# Questions at a Helical Interface

Our target is a winged helix-turn-helix transcriptional regulator from a Chloroflexota bacterium, a member of a family best known for binding DNA. Everything here, structures and binding outcomes alike, comes from model predictions, and experiments might show something different.

The target chain, possibly one domain of the protein: MLMPTYLPEQLLSSQSVGGNIADIMTTASDDQKLASWRAFLLTYNTIMRRMEQEMQDEQDLPLTWYDILAHLDSAHRGALRMQELAESVLLSRSGLTRLVDRMERAGLVERHPCEEDRRGTYAVITNRGEETLFQAMPGHINSINQHFLQYLDVFDAQALLRVLTKVLVGERPAEEPQAELIEGDQ

The starting design, a 63-residue minibinder: MKKTKFEKKLEKLEKLVEEYREAKEELKEEFGKSEEFEEILRRVRKEYFKAMRKFYRSIFYGE

Co-folded model of the target and the binder:
């Protein structure tokens, strides 16, 4: 059955109130760009709420805590400087400090002074933190599949990757073109 | 119904997590919260987490 899904119908109806098909189609690329922005936001927020709820229900673990544990586990010796961790999880340093305080009280993370910098502090995943992460990991991977990956074919995934990468490249500081630097300086 | 490569790898990761939990409980029953329990668990944990990381990388990076 090819019944409309609730998200696309709700998105279209909420963003097209009072409009008709002709109105939607008369404003070419600008309306499509704005519609894509609205779709991106709704998709992101919907999926994240569902994944957060599943992590809470299945593991009694905030999704943000899972993300911190995953970043630490992938880092050398399970450790990142607090500033690096904040940048990686897109939090302010003060926001991260509050989360790490709670995670430390739960026994999932420890903080250690930097040997090379007295003002620096490492966050380090504990054995209990690793157990928590790995217990949650299969369900979280399944959650990503159930709420996002299963809806995409390879063409969809490639197109999405291309578009999102274009936006991200535009947001990065200009990189020195390696070929032009070599040619220009030589 | 045939399972995809992704689904097979996820099932193997799920099995590893469950096997670790079972192994930990068996060690706890046998040794209690002794120094022997902690020493054995440290080795068991290291081997299981190494295997779990390998499957995680296989799922997301094709390794």

How does this binder sit? It lays two helices against helical parts of the target. From binder helix 1, Phe6, Leu10, Leu13 and Val17 rest on a largely greasy strip that includes the target's Met137, Pro138 and Ile141. Further along, binder Tyr20 and Lys24 meet target Glu131, one by a hydrogen bond and the other by a salt bridge. From helix 2, Phe49 and Met52 cover target Phe134, Arg53 forms salt bridges with target Asp73 and Glu130, and Tyr56, Ile59 and Phe60 reach target Met137 and Ile141.

This design is our first reference. A mutant predicted to bind better becomes the new reference; otherwise the reference stays.

## 1. Tyr56 to His

Binder Tyr56, on helix 2, lies against target Met137. Would changing Tyr56 to His disrupt binding to the target? No, predicted binding looks undisturbed, and the reference stays. His56 still rests on Met137. Histidine is also a flat aromatic ring, which may be why it can stand in here.

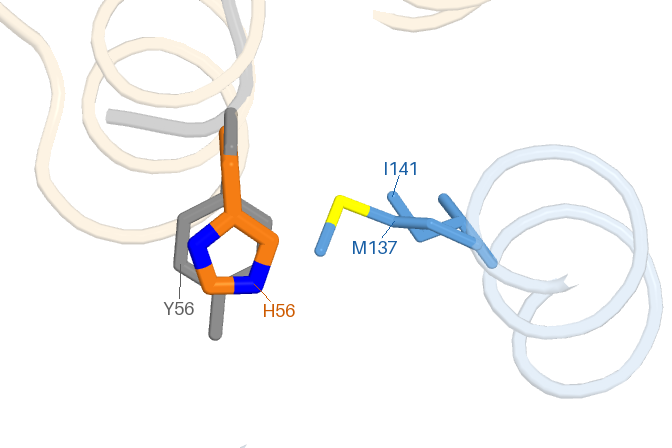
Tyr56 to His, with the old side chain in gray, the new one in orange and target residues Met137 and Ile141 in blue. Here and below, any dashes link polar atoms that lie close in one sampled model; a bond that most other predictions lack is treated as absent in the text.

## 2. Tyr56 to Leu with Phe60 to Gln

Now two mutations on helix 2: Tyr56 to Leu, beside target Met137, and Phe60 to Gln, beside target Ile141. Suppose I claim that this mutant and the reference bind about equally. True or false? False; the mutant is predicted to bind worse, so the reference stays. Leu56 keeps Met137, but Gln60 has no lasting contact. A polar amide probably suits greasy Ile141 poorly, though the pair cannot be split.

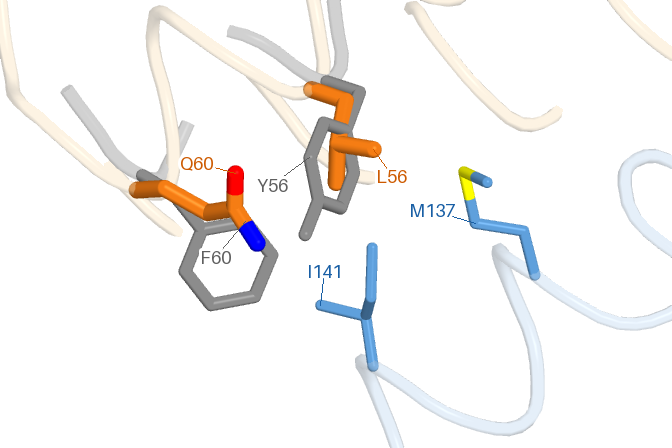
Tyr56 to Leu and Phe60 to Gln, shown with target residues Met137 and Ile141.

## 3. Leu10 to Val with Tyr20 to Arg

On helix 1, Leu10 touches target Pro138, Ile141 and Asn142, while Tyr20 hydrogen-bonds to target Glu131 and lies against it. Take Leu10 to Val and Tyr20 to Arg together: a help, a hindrance, or neither? A hindrance, and a large one by prediction; the reference stays. The model finds no dependable placement for either new side chain, so there are no contacts to read. Valine's smaller size may leave the greasy strip less well covered, but the blame cannot be divided.

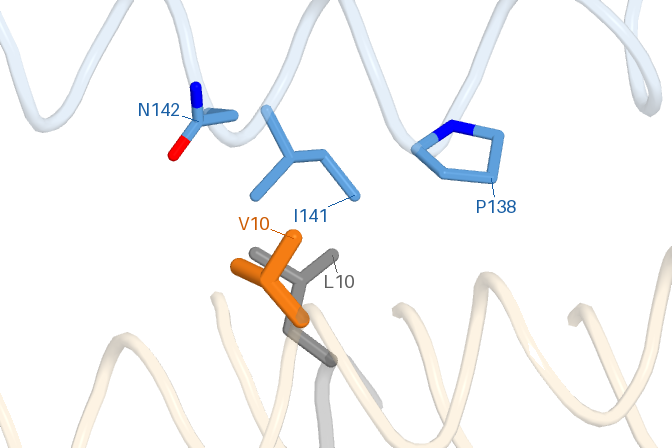
Leu10 to Val, shown with target residues Pro138, Ile141 and Asn142.

## 4. Arg45 to Gln

Binder Arg45, on helix 2, rests on target Asn127 and forms a salt bridge with target Glu131. Weaker or stronger, then, with Arg45 to Gln? Stronger, the model predicts, and this mutant becomes the reference. Yet Gln45 only grazes Asn127 and Glu131, so the contacts do not explain the gain. Perhaps the charge at 45 is dispensable because binder Lys24 already pairs with Glu131.

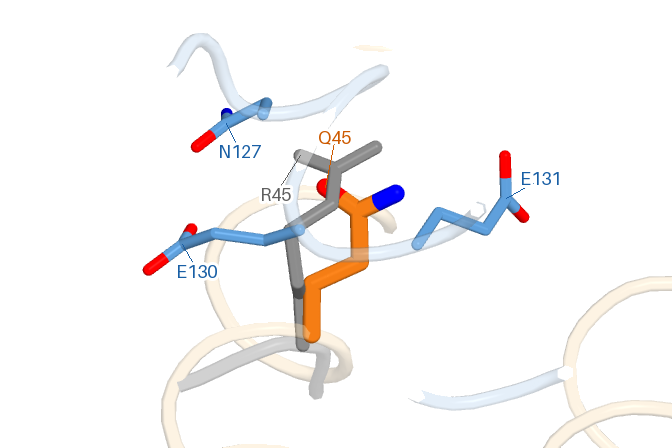
Arg45 to Gln, shown with target residues Asn127, Glu130 and Glu131.

## 5. Val17 to Ile with Glu47 to Val

Val17, on helix 1, touches target Gln135 and Pro138; Glu47, on helix 2, has no steady contact with the target. If I can afford only mutants that improve binding, do Val17 to Ile and Glu47 to Val qualify together? They do; predicted binding goes up, and the double mutant becomes the reference. Ile17 keeps both neighbors and adds target Phe134, while Val47 still touches nothing steadily. Binder Met52 gains Pro138, though Leu13 loses Met137 and Glu14 loses Pro138. The larger Ile17 plausibly helps by covering more greasy surface, but Val47's share is unknown.

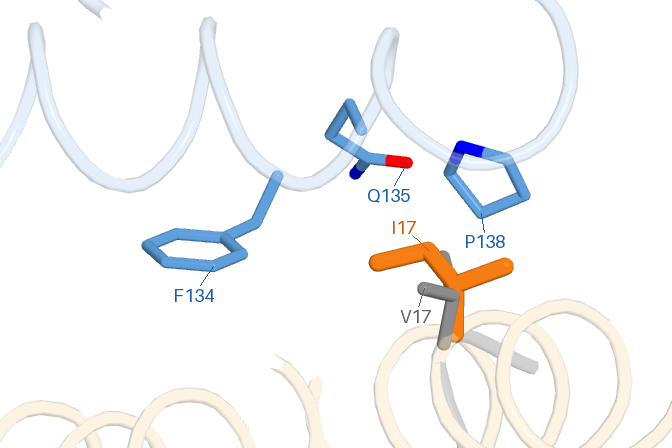
Val17 to Ile, shown with target residues Phe134, Gln135 and Pro138.

## 6. Tyr56 to His, on the new reference

Here is a familiar mutation in a changed setting: Tyr56 now lies against both Met137 and Ile141 of the target. Would Tyr56 to His disrupt binding this time? Yes, and by a large predicted margin; the reference stays. His56 keeps Met137 but loses Ile141. Elsewhere, binder Leu13 and Phe60 gain Met137 and Phe49 gains Asn127, while Ile17 loses Gln135, Met52 loses Pro138 and Arg53 loses Phe134. Histidine is smaller and more polar than tyrosine, which may matter more now that Ile141 is part of the contact.

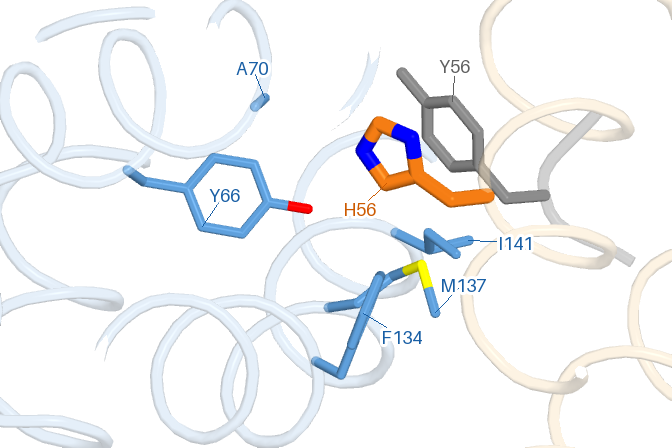
Tyr56 to His in the newer reference, shown with target residues Tyr66, Ala70, Phe134, Met137 and Ile141.

## 7. Glu38 to Arg with Tyr56 to His

Keep that histidine mutation, Tyr56 to His, and add Glu38 to Arg, at a helix 2 position with no steady target contact. Tyr56 again starts out on target Met137 and Ile141. This mutant and the reference bind about equally: true or false? False; the mutant is predicted to bind worse, and the reference stays. Arg38 finds no steady contact either, and His56 again holds only Met137. The loss fits what His56 does alone, through its smaller, more polar ring; whether Arg38 softens it is unclear.

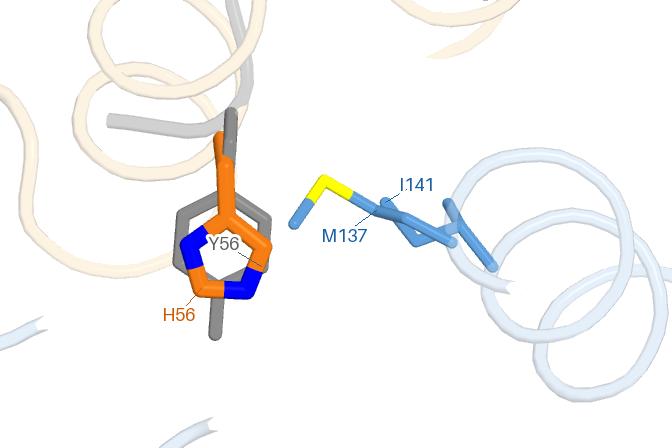
Tyr56 to His from the double mutant, shown with target residues Met137 and Ile141.

## 8. Glu18 to Arg

Glu18 sits on helix 1 without a steady contact to the target. What is your verdict on reversing its charge, Glu18 to Arg: a help, a hindrance, or neither? Neither, really; predicted binding is about the same, and the reference stays. Arg18 makes no steady contact either. With no target residue in steady reach, the new charge probably has little to act on.

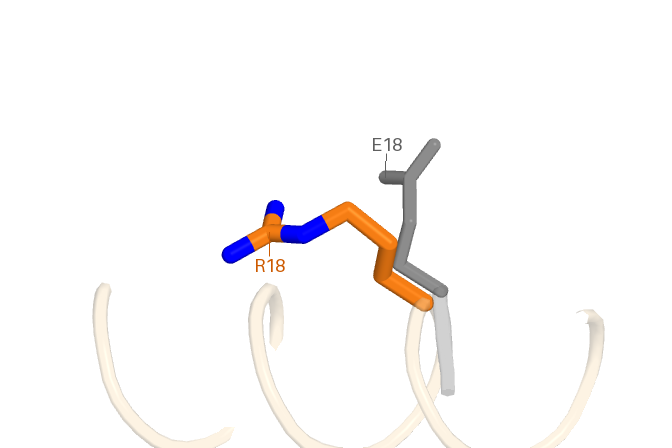
Glu18 to Arg, with no target residue close enough to be drawn.

## 9. Met52 to Ile

Met52, on helix 2, lies against Phe134 and Pro138 of the target. Is the binder weaker or stronger with Met52 to Ile? Much weaker, by prediction, so the reference stays. Ile52 keeps Phe134 but loses Pro138. Binder Leu13 gains Met137 and Glu14 gains Pro138, while Ile17 loses Gln135. Isoleucine is greasy too, but its side chain is shorter than methionine's, and that lost reach is a likely reason.

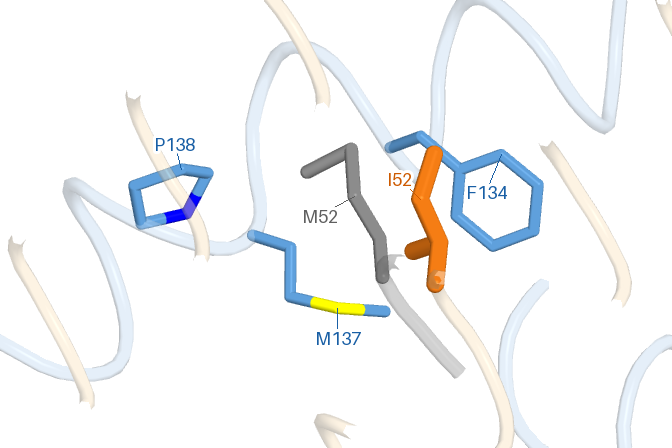
Met52 to Ile, shown with target residues Phe134, Met137 and Pro138.

## 10. Met52 to Ile with Tyr56 to His

Could two mutations on helix 2 compensate for each other? Met52 to Ile starts from contacts with target Phe134 and Pro138, and Tyr56 to His from contacts with target Met137 and Ile141. With a budget only for improvements, does the pair qualify? It doesn't; predicted binding drops far, and the reference stays. Ile52 holds only Phe134, and His56 only Met137. Leu13 gains Met137, Glu14 gains Pro138, and Gln45 gains a hydrogen bond to Glu131, while Ile17 loses Gln135. The new polar contact apparently does not make up for the lost greasy ones.

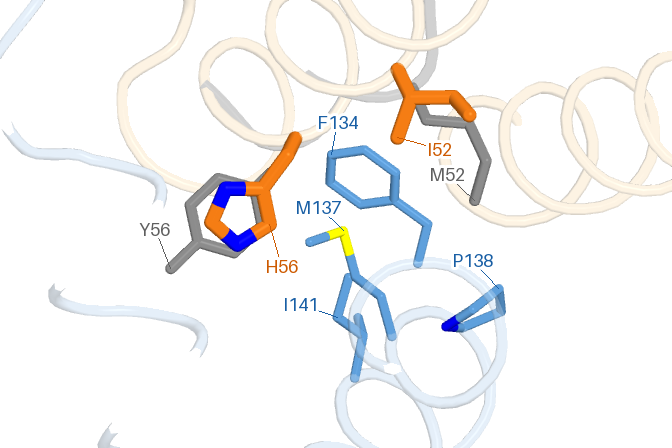
Met52 to Ile and Tyr56 to His, shown with target residues Phe134, Met137, Pro138 and Ile141.

## 11. Leu10 to Tyr with Arg21 to Leu

Back to helix 1, where Leu10 touches target Pro138, Ile141 and Asn142, and Arg21 hydrogen-bonds to target Gln135 and lies against it. Would Leu10 to Tyr plus Arg21 to Leu disrupt binding? Yes, severely, by prediction; the reference stays. Neither new side chain gets a dependable placement. One plausible cost is that leucine's side chain cannot hydrogen-bond to Gln135, but the bulkier Tyr10 may be equally to blame.

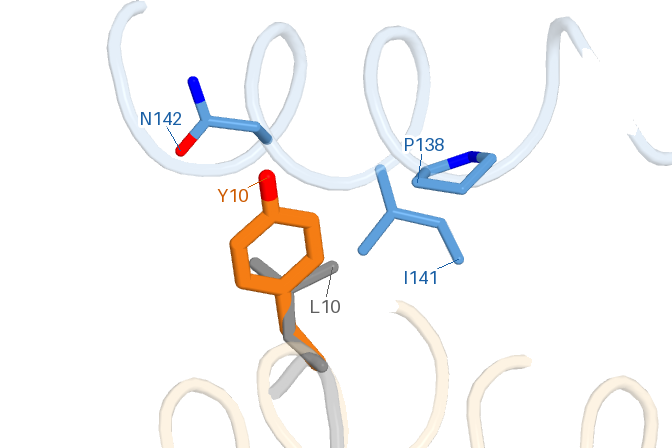
Leu10 to Tyr, shown with target residues Pro138, Ile141 and Asn142.

## 12. Glu14 to Met with Gln45 to Lys

Glu14, on helix 1, only skims target Pro138, and Gln45, on helix 2, only skims target Glu131. Change Glu14 to Met and Gln45 to Lys, and I claim binding stays about equal. True or false? False; the mutant is predicted to bind worse, and the reference stays. Surprisingly, Met14 now rests on Pro138 and Asn142, and Lys45 forms a salt bridge with Glu131. The contacts do not explain the loss, nor show which mutation causes it.

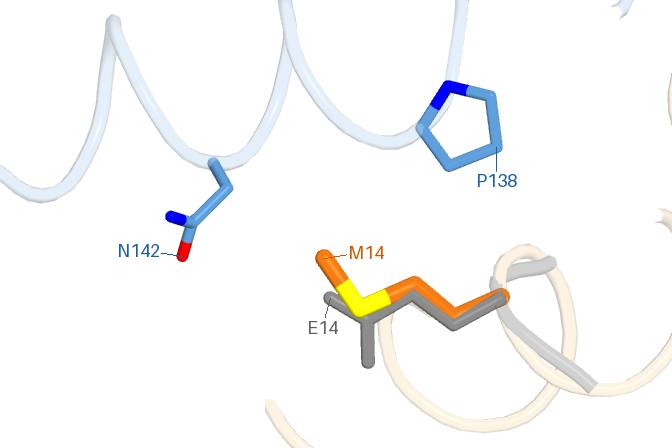
Glu14 to Met, shown with target residues Pro138 and Asn142.

## 13. Phe60 to Met

Phe60, near the end of helix 2, lies against target Ile141. Is Phe60 to Met a help, a hindrance, or neither? A hindrance, by prediction, so the reference stays. Met60 makes only slight contact with Ile141 and Ile144. Glu14 gains Pro138, but Arg21 loses its hydrogen bond to Gln135 and Met52 loses Pro138. Methionine is greasy but lacks phenylalanine's broad aromatic ring, which may be what Ile141 favors.

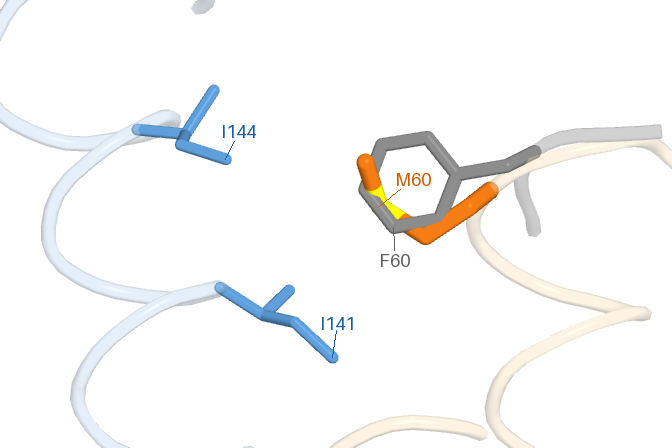
Phe60 to Met, shown with target residues Ile141 and Ile144.

## 14. Ile17 to Val with Lys28 to Leu

Ile17 touches target Phe134, Gln135 and Pro138, while Lys28, also on helix 1, has no steady target contact. Weaker or stronger with Ile17 to Val and Lys28 to Leu? Weaker, the model predicts, and the reference stays. Val17 keeps only Pro138, and Leu28 still touches nothing steadily. Glu14 gains Pro138 and Tyr48 gains Phe134. Valine's smaller side chain is a likely cause, though Leu28 could contribute.

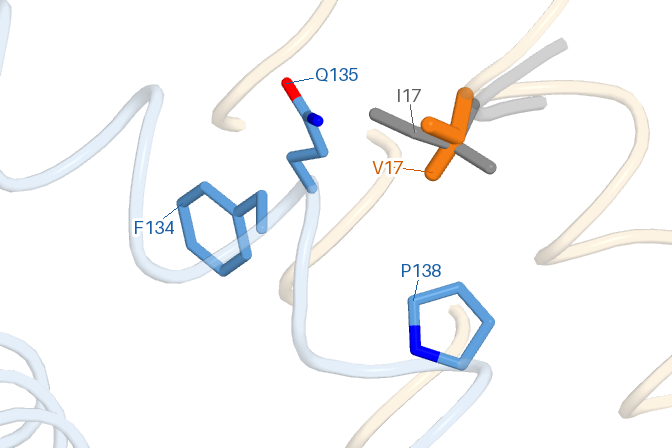
Ile17 to Val, shown with target residues Phe134, Gln135 and Pro138.

## 15. Phe49 to Ala with Met52 to Val

On helix 2, Phe49 covers target Glu130, Glu131 and Phe134, and Met52 covers target Phe134 and Pro138. Do Phe49 to Ala and Met52 to Val qualify for a budget that pays only for better binding? They don't; predicted binding falls far, and the reference stays. Neither new side chain has a dependable placement. Both are much smaller than what they replace, so lost greasy contact is the probable reason, with the shares unknown.

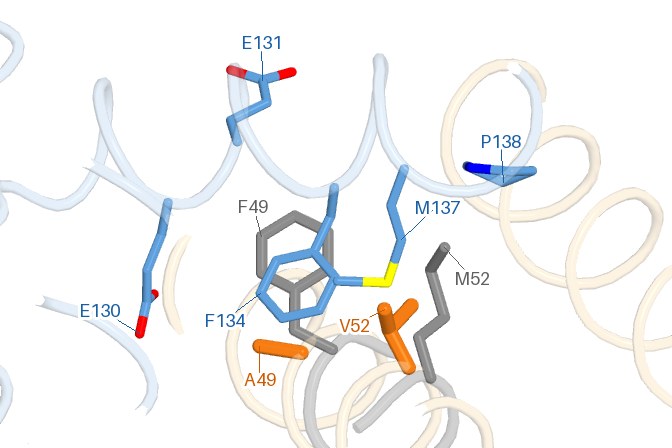
Phe49 to Ala and Met52 to Val, laid onto the earlier design's pose, shown with target residues Glu130, Glu131, Phe134, Met137 and Pro138.

## What this target wants from a binder

The best design overall is the reference set by the fifth mutant, carrying Arg45 to Gln, Val17 to Ile and Glu47 to Val. It is predicted to bind far better than the starting design.

The final sequence: MKKTKFEKKLEKLEKLIEEYREAKEELKEEFGKSEEFEEILRRVQKVYFKAMRKFYRSIFYGE

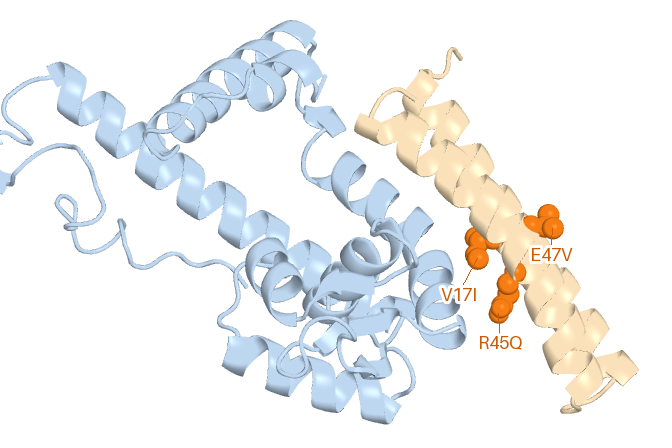
The whole final complex, with the target in pale blue, the binder in pale orange and the side chains that differ from the start as orange spheres.

What do the predictions favor? Above all, well-fitted greasy side chains along the target's Phe134, Met137, Pro138 and Ile141. At binder position 52, methionine is favored over the shorter isoleucine. At 60, phenylalanine is favored over methionine. At 56, tyrosine is favored once it reaches Ile141, although histidine does as well in the starting design. At 17, isoleucine looks better than valine, but both comparisons came with a second mutation. Leu10 and Phe49 also look worth keeping, with the same caution.

Around that strip, polar partners appear useful: Tyr20 and Lys24 for target Glu131, Arg21 for Gln135, and Arg53 for Asp73 and Glu130. Lys24 and Arg53 were never changed, and Tyr20 and Arg21 only alongside Leu10, so their importance is inferred from contacts.

What is best avoided? Trimming or adding polarity where the binder meets the greasy strip, and assuming that every added contact helps. At position 45, neutral glutamine is favored over arginine despite losing a salt bridge, and lysine, tried together with Met14, restores one without a gain. At position 18, out of the target's reach, even a reversed charge changes little.